# Reading a nanobody interface on a thioredoxin family protein

The surface at issue here is a continuous patch on a thioredoxin family protein from *Streptomyces*: the end of a helix, the loop that follows it, and neighbouring strands. The sequence below may be one domain of the full protein. The binder is a 113-residue nanobody (VHH), which covers the patch with all three of its CDR loops. Everything here, structures and binding effects alike, was computed; nothing was measured.

Target sequence: MTATADLLAVTDADFEKEVIASPIPVLVEFTASWCSPCRMMLPVLTQLAAERAGALKVLTMDVESNPRTQSDYSVLAMPTLIGFRNGEPITSLVGAVSGLRLREHFAGLL

Starting binder sequence: QVQLQESGGGLVQPGGSLRLSCAASGTSSLTYALGWYRQAPGKERELVASILIDDITAYAESVEGRFTISRDNVKNTLYLQMNSLKPEDTAMYYCRDGLRKSWGQGTQVTVSS

This is the structural model for those sequences.
Amino acid sequence: MTATADLLAVTDADFEKEVIASPIPVLVEFTASWCSPCRMMLPVLTQLAAERAGALKVLTMDVESNPRTQSDYSVLAMPTLIGFRNGEPITSLVGAVSGLRLREHFAGLL
Amino acid sequence: QVQLQESGGGLVQPGGSLRLSCAASGTSSLTYALGWYRQAPGKERELVASILIDDITAYAESVEGRFTISRDNVKNTLYLQMNSLKPEDTAMYYCRDGLRKSWGQGTQVTVSS
């Protein structure tokens, strides 16, 4: 797992450990370096991660360096956000959204 | 022992339409991270349409507005409706159930040029 300045990253190598086997819910944002809307989501996701520290894991996954997991979840558009609970995806969202919309959509994780 | 079988490919004129089907057989249903890929000669496979949990769909820019992915959970079948076909759409088309790491055998789509 590779940390960024604001959010922790997950990779093909540690996805099972950090997401599937996580004892708390996980929100994964699939990103790419070319994705401007992904950069716009960074402050929104960083704030959510801080608010729910210990209760929710918020991770990023760069699809350019993690093709296996991108393929496993058929991720095409960026950003794609997938919420996991007990190792199972429970909902997803494509595209950048406001913090309010994000919290409403992923309320089942919160 | 999930097997995926694509069908519906063929030869069509530019501007035409085809509907591809991908049927799952065996003991398990299709999961919720499904996609259609295509591979033109000399090119890498590319994901052109996906359907995720809650039926969230996404499309490659080259096919958006022309292709529609859908699923029928009763028939355990994934579909790709392809309209306004172009010669550039000529390729072998594959369905994939990503969570099961399953591929089909492929179905050829040829748009005459």

Residues are numbered sequentially along each chain, not by an antibody scheme.

The patch has two characters. At one end, target residues Ser71, Asp72 and Tyr73 offer polar groups, a negative charge and an aromatic ring. At the other, the strand residues Glu88 to Val94 form a mostly uncharged edge, with Ser74 and Leu76 in the loop between. In the starting model, CDR3 worked the first end: binder Arg96 and Lys101 formed salt bridges with Asp72, and Leu99 packed against Tyr73. CDR2 covered the loop and the strand edge, where Ile53 lay against Pro89 through Ser92, Asp54 hydrogen-bonded to Thr91, and Ser50 held the backbone of Ser74. CDR1 added Tyr32, near Glu88 and Pro89, and Ala33, against Tyr73.

Each variant below was compared with the baseline, meaning the best design up to that point. A variant became the new baseline only if its predicted binding was stronger.

## L34E/L99R

If you make L34E/L99R in this binder, binding to the target is predicted to go down, by a large margin. Position 34 is in CDR1 and had only glancing contact with target Ser74, before and after. Position 99, in CDR3, changed more: Leu99 had packed on Tyr73 and shared a backbone-to-backbone hydrogen bond with Asp72, whereas Arg99 merely grazed Asp72. The lost nonpolar packing probably contributed, though the two substitutions cannot be separated. The baseline was unchanged.

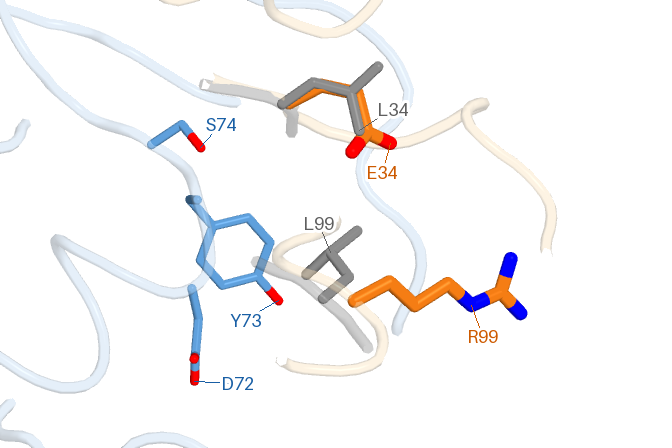
Close-up of L99R and L34E near target residues Asp72, Tyr73 and Ser74, with the old side chains in gray, the new ones in orange and the target's residues in blue. Only one of the repeated predictions is pictured each time, with dashes for its possible hydrogen bonds; the text counts only contacts that most of the models share.

## D54Q/L99Y

Let's talk about D54Q/L99Y. The pair was predicted to hurt binding to the target. In CDR2, Gln54 kept Asp54's hydrogen bond to target Thr91 and also packed on it. In CDR3, Tyr99 kept the backbone link to Asp72 and gained a hydrogen bond to Glu88, but gave up Leu99's packing on Tyr73. Several neighbouring polar contacts appeared as well, so the tally of contacts does not explain the result; losing the nonpolar contact with Tyr73 is one possible cause. The starting design remained the baseline.

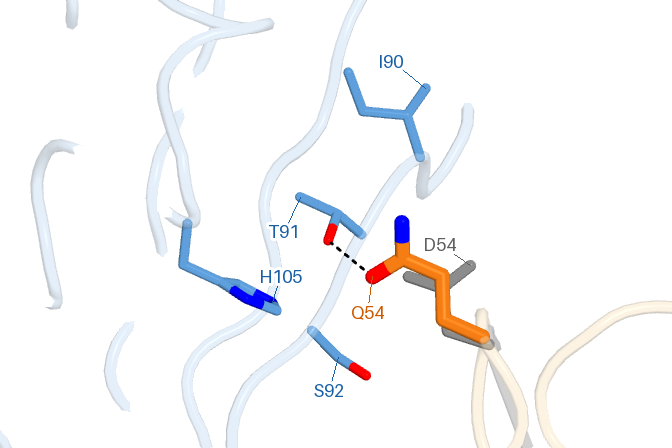
Close-up of D54Q, with target residues Ile90, Thr91, Ser92 and His105.

## A33F/I56T/G98S

Once A33F/I56T/G98S was made, the predicted interaction with the target was preserved at about the baseline level. Phe33, in CDR1, kept Ala33's contact with target Tyr73 and reached Ile82 and Pro89 too. Thr56, in CDR2, still packed on Val94. Ser98, in CDR3, replaced a glycine that had made only passing contact, and its side chain hydrogen-bonded to Ser74 and to the backbone of Ser71. Against that, Tyr32 lost its contacts with Glu88 and Pro89, and Leu99 its backbone bond to Asp72. Gains and losses may simply have offset each other. None of the three was carried forward.

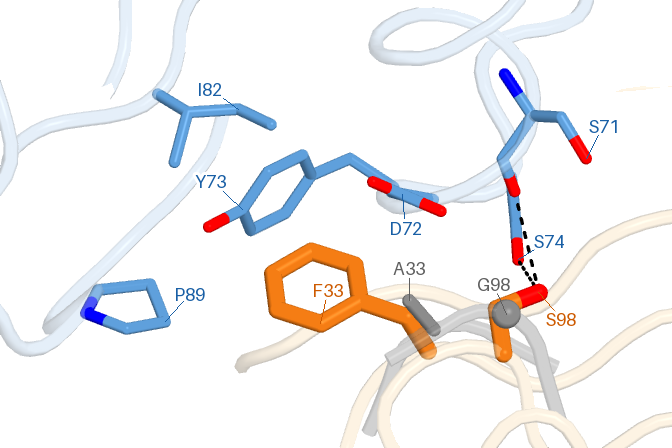
Close-up of A33F and G98S, with target residues Ser71, Asp72, Tyr73, Ser74, Ile82 and Pro89.

## L52F

If you make L52F in this binder, binding to the target is predicted to go down. Position 52 is in CDR2, where Leu52 had packed on target Ser74. Phe52 left that residue and spread over Tyr73, Ile82, Pro89 and Ser92. Meanwhile Tyr32 lost its hydrogen bond to Glu88, and Ile53 lost its backbone bond to Ser92. The larger ring probably disturbed its neighbours, costing more than its own new contacts returned. The baseline stayed as it was.

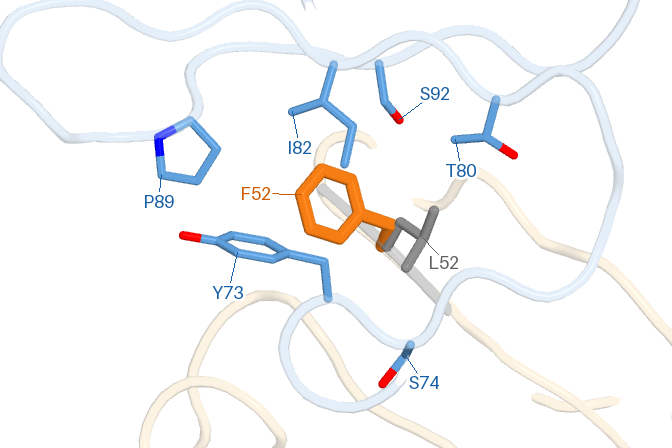
Close-up of L52F, with target residues Tyr73, Ser74, Thr80, Ile82, Pro89 and Ser92.

## A33F/L52I/G98S

Let's talk about A33F/L52I/G98S. This combination was predicted to help binding to the target. Phe33 and Ser98 made the same contacts as when they were paired with I56T, and Ile52 packed on target Ser74 just as Leu52 had. Elsewhere, Asp54 gained a hydrogen bond to the backbone of Ser92 and Ala58 packed on Ala77, while Tyr32 lost its target contacts and Arg96 its bond to Ser71. With I56T in place of L52I the set had been neutral, so that exchange matters in the prediction, but no single substitution can take the credit. All three were carried forward into a new baseline.

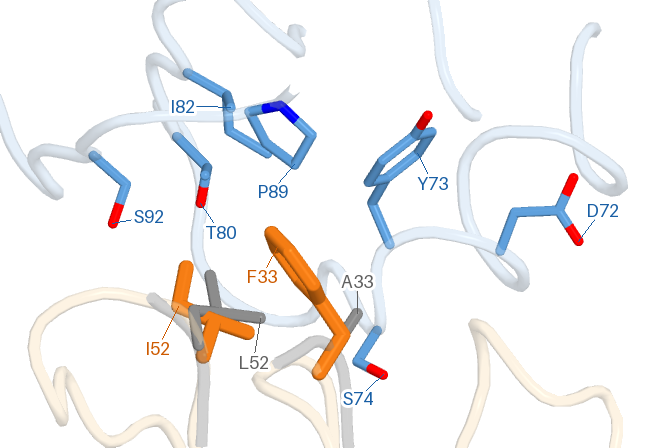
Close-up of A33F and L52I, with target residues Asp72, Tyr73, Ser74, Thr80, Ile82, Pro89 and Ser92.

## Y32R

Once Y32R was made, the interaction with the target was predicted to be strengthened. This CDR1 position had no steady target contact in the current baseline, and Arg32 had none either. The changes appeared nearby: Leu34 gained a backbone hydrogen bond to target Ser74, and Leu99 now packed on Asp72. Direct contacts therefore do not explain the gain. A positive charge facing a patch that contains Asp72 and Glu88 is a plausible contributor. Arg32 was carried forward.

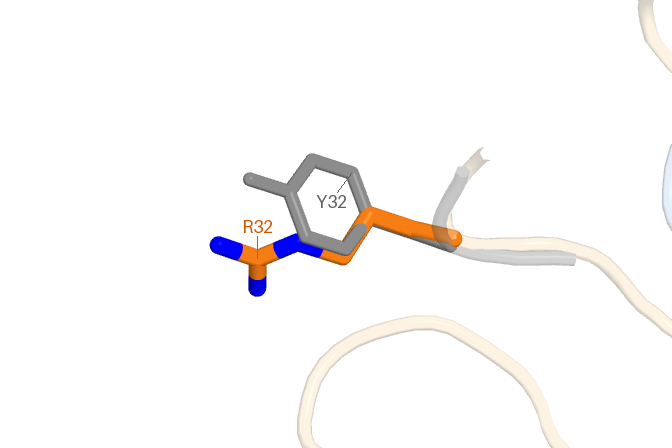
Close-up of Y32R, where no target residue is close enough to be drawn.

## F33L/S98G/L99D

If you make F33L/S98G/L99D in this binder, binding to the target is predicted to go down sharply. In CDR1, Leu33 kept contact with target Tyr73 but lost Ile82, Pro89 and the backbone bond to Ser74. In CDR3, Gly98 gave up the hydrogen bonds of Ser98, and Asp99 no longer packed on Tyr73. Arg32 and Arg96 picked up polar contacts, which evidently did not compensate in the prediction. Placing Asp99 beside the like-charged Asp72 was probably unfavorable, although three changes came together. The baseline was kept.

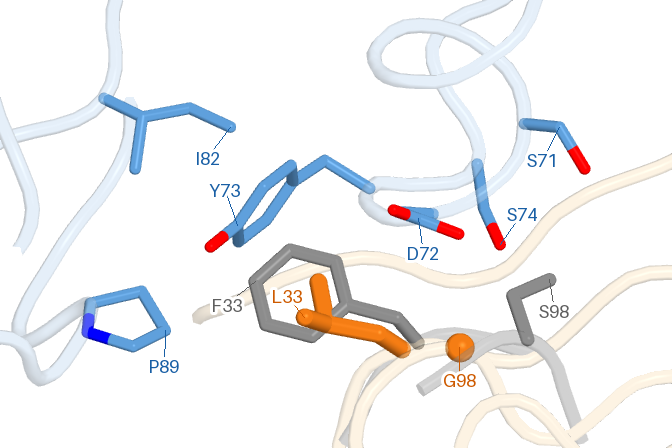
Close-up of F33L and S98G, with target residues Ser71, Asp72, Tyr73, Ser74, Ile82 and Pro89.

## I56Y

Let's talk about I56Y. It was predicted to hurt binding to the target. Ile56, in CDR2, had packed on target Ser92 and Val94; Tyr56 kept both and added Leu93 and His105. More contact did not mean a better prediction here, and the contacts do not say why. The bulk of the tyrosine may carry a cost that they don't show. Ile56 stayed in the baseline.

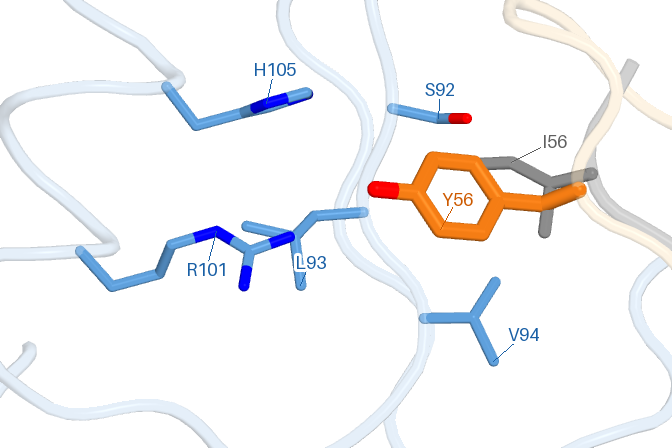
Close-up of I56Y, with target residues Ser92, Leu93, Val94, Arg101 and His105.

## I52L/S98T/L99Y

Once I52L/S98T/L99Y was made, the interaction with the target was predicted to be badly undermined. In the baseline, Ile52 packed on target Ser74, Ser98 bonded to Ser74 and the Ser71 backbone, and Leu99 packed on Asp72 and Tyr73. The variant had no reliable modelled arrangement, so its new contacts cannot be read. Tyrosine is larger and more polar than the leucine it replaced, which may have mattered, but the three changes are not separable. The baseline held.

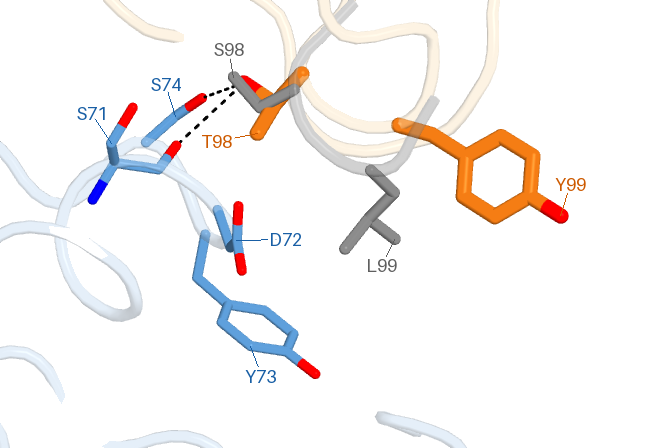
Close-up of S98T and L99Y, with target residues Ser71, Asp72, Tyr73 and Ser74.

## L34N/I56Q

If you make L34N/I56Q in this binder, binding to the target is predicted to go up. In CDR1, Asn34 kept the backbone hydrogen bond to target Ser74 that Leu34 had made. In CDR2, Gln56 held on to Ser92 and Val94, added Leu93, and used its side chain to hydrogen-bond to the backbone of Val94. Arg32 now formed a salt bridge with Glu88, while Phe33 lost its backbone bond to Ser74 and Ser98 its bond to the Ser71 backbone. A polar but flexible side chain plausibly suits an exposed strand edge, though the pair was tested only together. Both substitutions entered the new baseline.

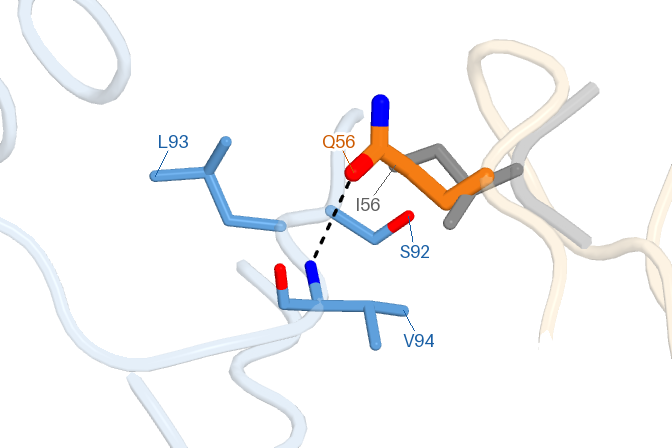
Close-up of I56Q, with target residues Ser92, Leu93 and Val94.

## T31S/I53L

Let's talk about T31S/I53L. The pair was not predicted to change binding to the target appreciably. Position 31, in CDR1, had no steady target contact with either residue. In CDR2, Leu53 kept Ile53's packing on target Pro89, Ile90 and Thr91 and its backbone bond to Ser92, and packed on Ser92 as well. The salt bridge between Arg32 and Glu88 was lost. Leucine and isoleucine are alike in size and greasiness, which fits the flat result. The baseline did not change.

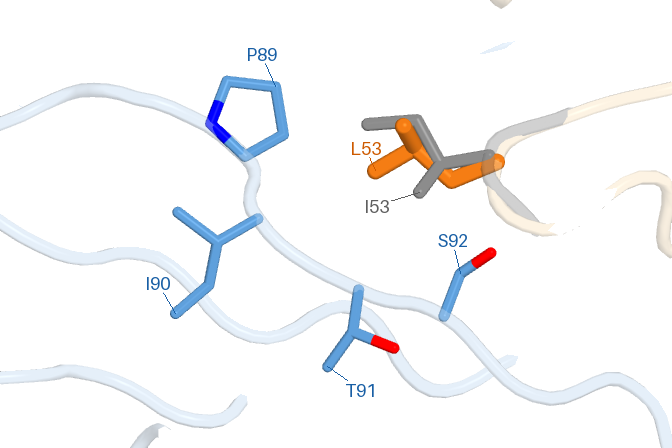
Close-up of I53L, with target residues Pro89, Ile90, Thr91 and Ser92.

## I52D/R96L

Once I52D/R96L was made, the interaction with the target was predicted to be severely undermined. Ile52 had packed on target Ser74 and Ser92, while Arg96, in CDR3, had by now only brushed Ser71. No dependable model of the variant emerged, so its contacts are unknown. Putting a charge where a nonpolar side chain had packed is a likely part of the problem, but R96L could also have contributed. Neither was kept.

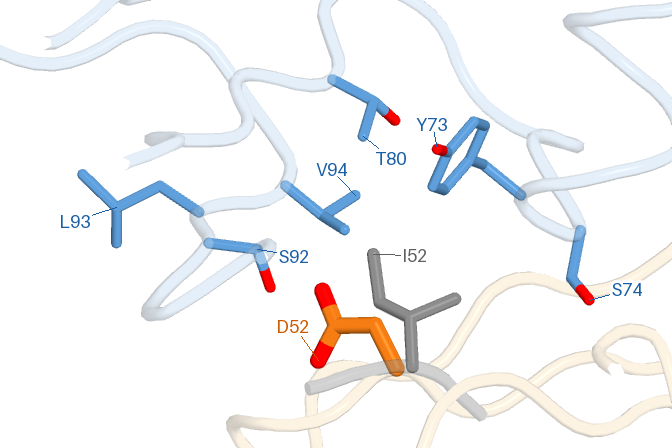
Close-up of I52D, the variant laid onto the earlier design's pose, with target residues Tyr73, Ser74, Thr80, Ser92, Leu93 and Val94.

## D54Y

If you make D54Y in this binder, binding to the target is predicted to go down, again by a large margin. Asp54, in CDR2, had hydrogen-bonded to target Thr91, His105 and the backbone of Ser92. Tyr54 kept only the Thr91 bond, though it packed on both Thr91 and His105. Asn34 also lost its backbone bond to Ser74, and Ile52 its packing on Ser74 and Ser92. The small, charged aspartate probably suited this polar spot better than a bulky ring. Asp54 stayed.

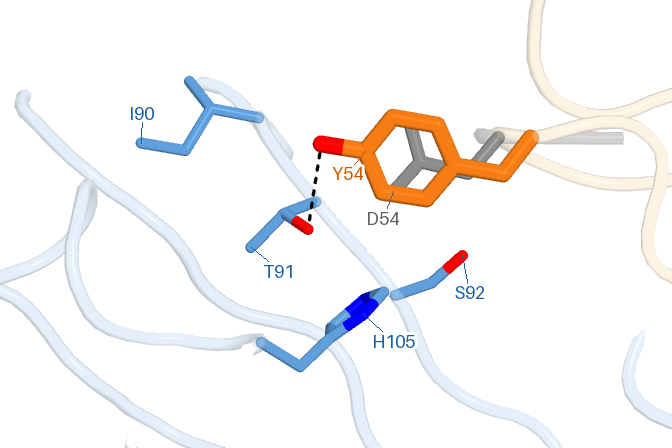
Close-up of D54Y, with target residues Ile90, Thr91, Ser92 and His105.

## A58L

Let's talk about A58L. It was predicted to hurt binding to the target. Ala58, at the end of CDR2, had packed on target Leu76 and Ala77; Leu58 kept both and added Val94. In exchange, Asn34 lost its backbone bond to Ser74 and Ile52 its contact with Ser92. The extra bulk may have shifted its neighbours, outweighing the added greasy contact. Ala58 was retained.

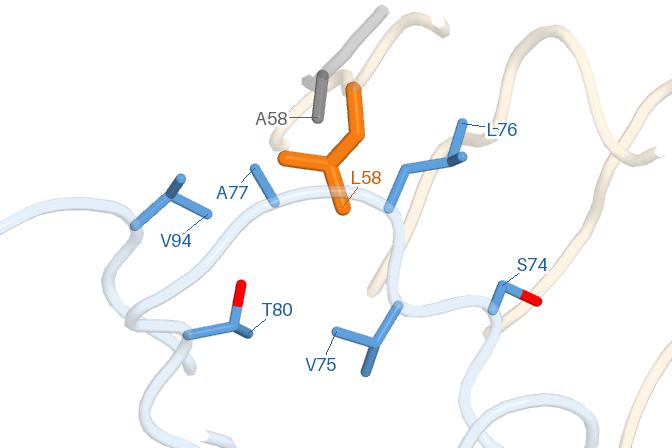
Close-up of A58L, with target residues Ser74, Val75, Leu76, Ala77, Thr80 and Val94.

## I52L/S98E/L99Y

Once I52L/S98E/L99Y was made, the interaction with the target was predicted to be heavily undermined. Leu52 reproduced Ile52's contacts with target Ser74 and Ser92. Glu98 kept Ser98's contacts with Asp72 and Ser74, but set a negative charge beside Asp72, a probable penalty. Tyr99 left Asp72 and Tyr73 for Glu88. The backbone bonds from Asn34 to Ser74 and from Ile53 to Ser92 also disappeared. The separate effects cannot be told apart, and the baseline stood.

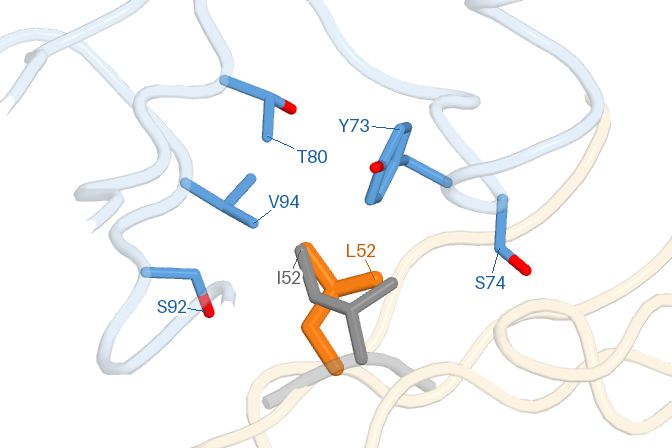
Close-up of I52L, with target residues Tyr73, Ser74, Thr80, Ser92 and Val94.

## L99I/K101L

If you make L99I/K101L in this binder, binding to the target is predicted to go down, and by a lot. Both positions are in CDR3, where Leu99 had packed on target Asp72 and Tyr73 and Lys101 had formed a salt bridge with Asp72. The variant's modelled pose was not trustworthy enough to show what replaced them. Leucine cannot form that salt bridge, so its loss is a reasonable suspect, with L99I as a possible accomplice. The baseline was unaltered.

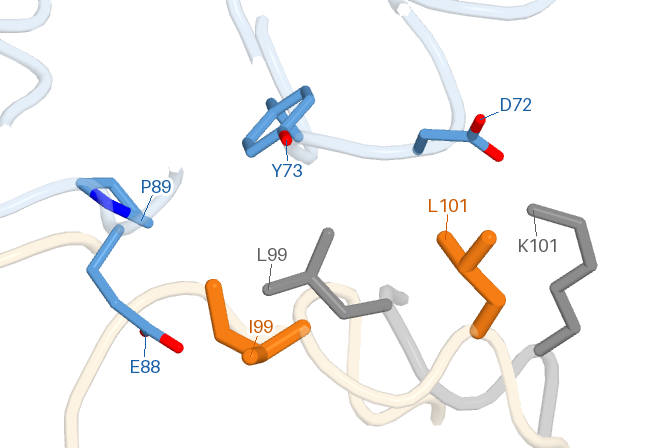
Close-up of L99I and K101L, with target residues Asp72, Tyr73, Glu88 and Pro89.

## F33W/R96H

Let's talk about F33W/R96H. The pair was predicted to hurt binding to the target greatly. Phe33 had packed on target Tyr73, Ile82 and Pro89, while Arg96 had only light contact with Ser71. Again the model gave no reliable placement for the variant, so the contacts offer no explanation. Tryptophan's larger ring system may not fit where phenylalanine did, but R96H is not excluded as the cause. Phe33 and Arg96 stayed.

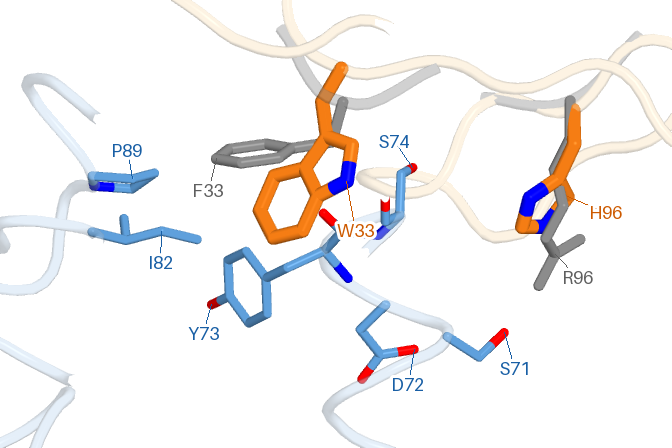
Close-up of F33W and R96H, the variant laid onto the earlier design's pose, with target residues Ser71, Asp72, Tyr73, Ser74, Ile82 and Pro89.

## S50E

Once S50E was made, the interaction with the target was predicted to be drastically undermined. Ser50, in CDR2, had packed on target Ser74 and hydrogen-bonded to its backbone. No credible pose was available for Glu50, so its contacts remain unknown. Glutamate is both larger and charged, and probably did not fit where the small serine had sat. Ser50 was kept.

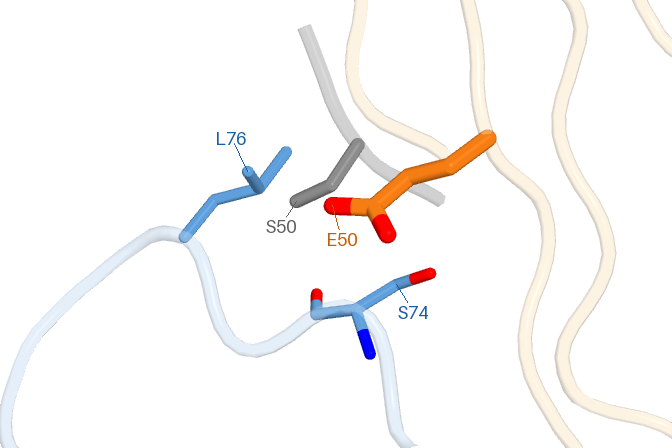
Close-up of S50E, with target residues Ser74 and Leu76.

## The best design

The strongest prediction belonged to the baseline set by L34N/I56Q. It differs from the starting binder by Y32R, A33F, L34N, L52I, I56Q and G98S, and its predicted binding is far stronger than the start's, with a confidently modelled interface.

Best binder sequence: QVQLQESGGGLVQPGGSLRLSCAASGTSSLTRFNGWYRQAPGKERELVASIIIDDQTAYAESVEGRFTISRDNVKNTLYLQMNSLKPEDTAMYYCRDSLRKSWGQGTQVTVSS

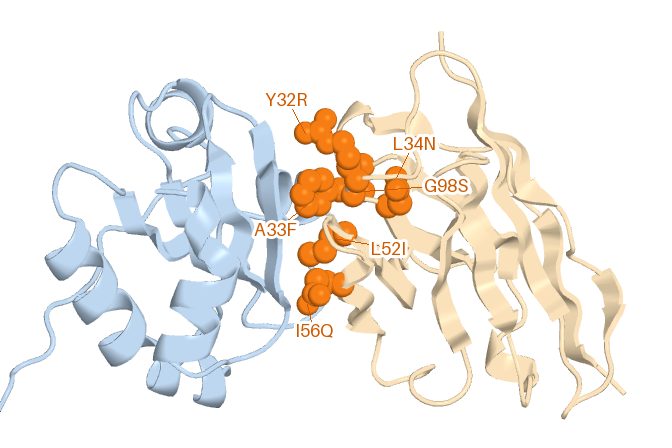
The whole complex, with the target in pale blue, the binder in pale orange and the side chains that differ from the start as orange spheres.

## What this target wants from a binder

The predictions favor a compact, mixed interface. Around target Ser74, they favor small or medium side chains: serine at binder position 50, alanine at 58, and isoleucine at 52. Glutamate at 50, leucine at 58 and phenylalanine at 52 each lowered the prediction on their own. Aspartate at 52 also fared badly, but alongside R96L.

On the strand edge, position 53 wants a nonpolar side chain, and leucine served about as well as isoleucine. Aspartate is favored at 54, where tyrosine alone was strongly unfavorable. At 56, glutamine belonged to an improved pair, while tyrosine alone was worse despite touching more of the target.

At the Tyr73 and Asp72 end, leucine is the best-supported choice at 99: arginine, tyrosine, aspartate and isoleucine all appeared in weaker variants, though never alone. Phenylalanine at 33 and serine at 98 came through in a successful combination, but their individual shares are unknown. Lysine at 101 offers a positive charge to Asp72, and its replacement was tested only with L99I. Arginine at 32 has the clearest support of any gain, since it improved the prediction by itself, even though its salt bridge to Glu88 appeared only later.

What to avoid, on these predictions, is bulk added for the sake of contact, and negative charge placed beside Asp72. Several larger side chains touched more of the target and still fared worse, so a longer contact list is no guarantee of better binding.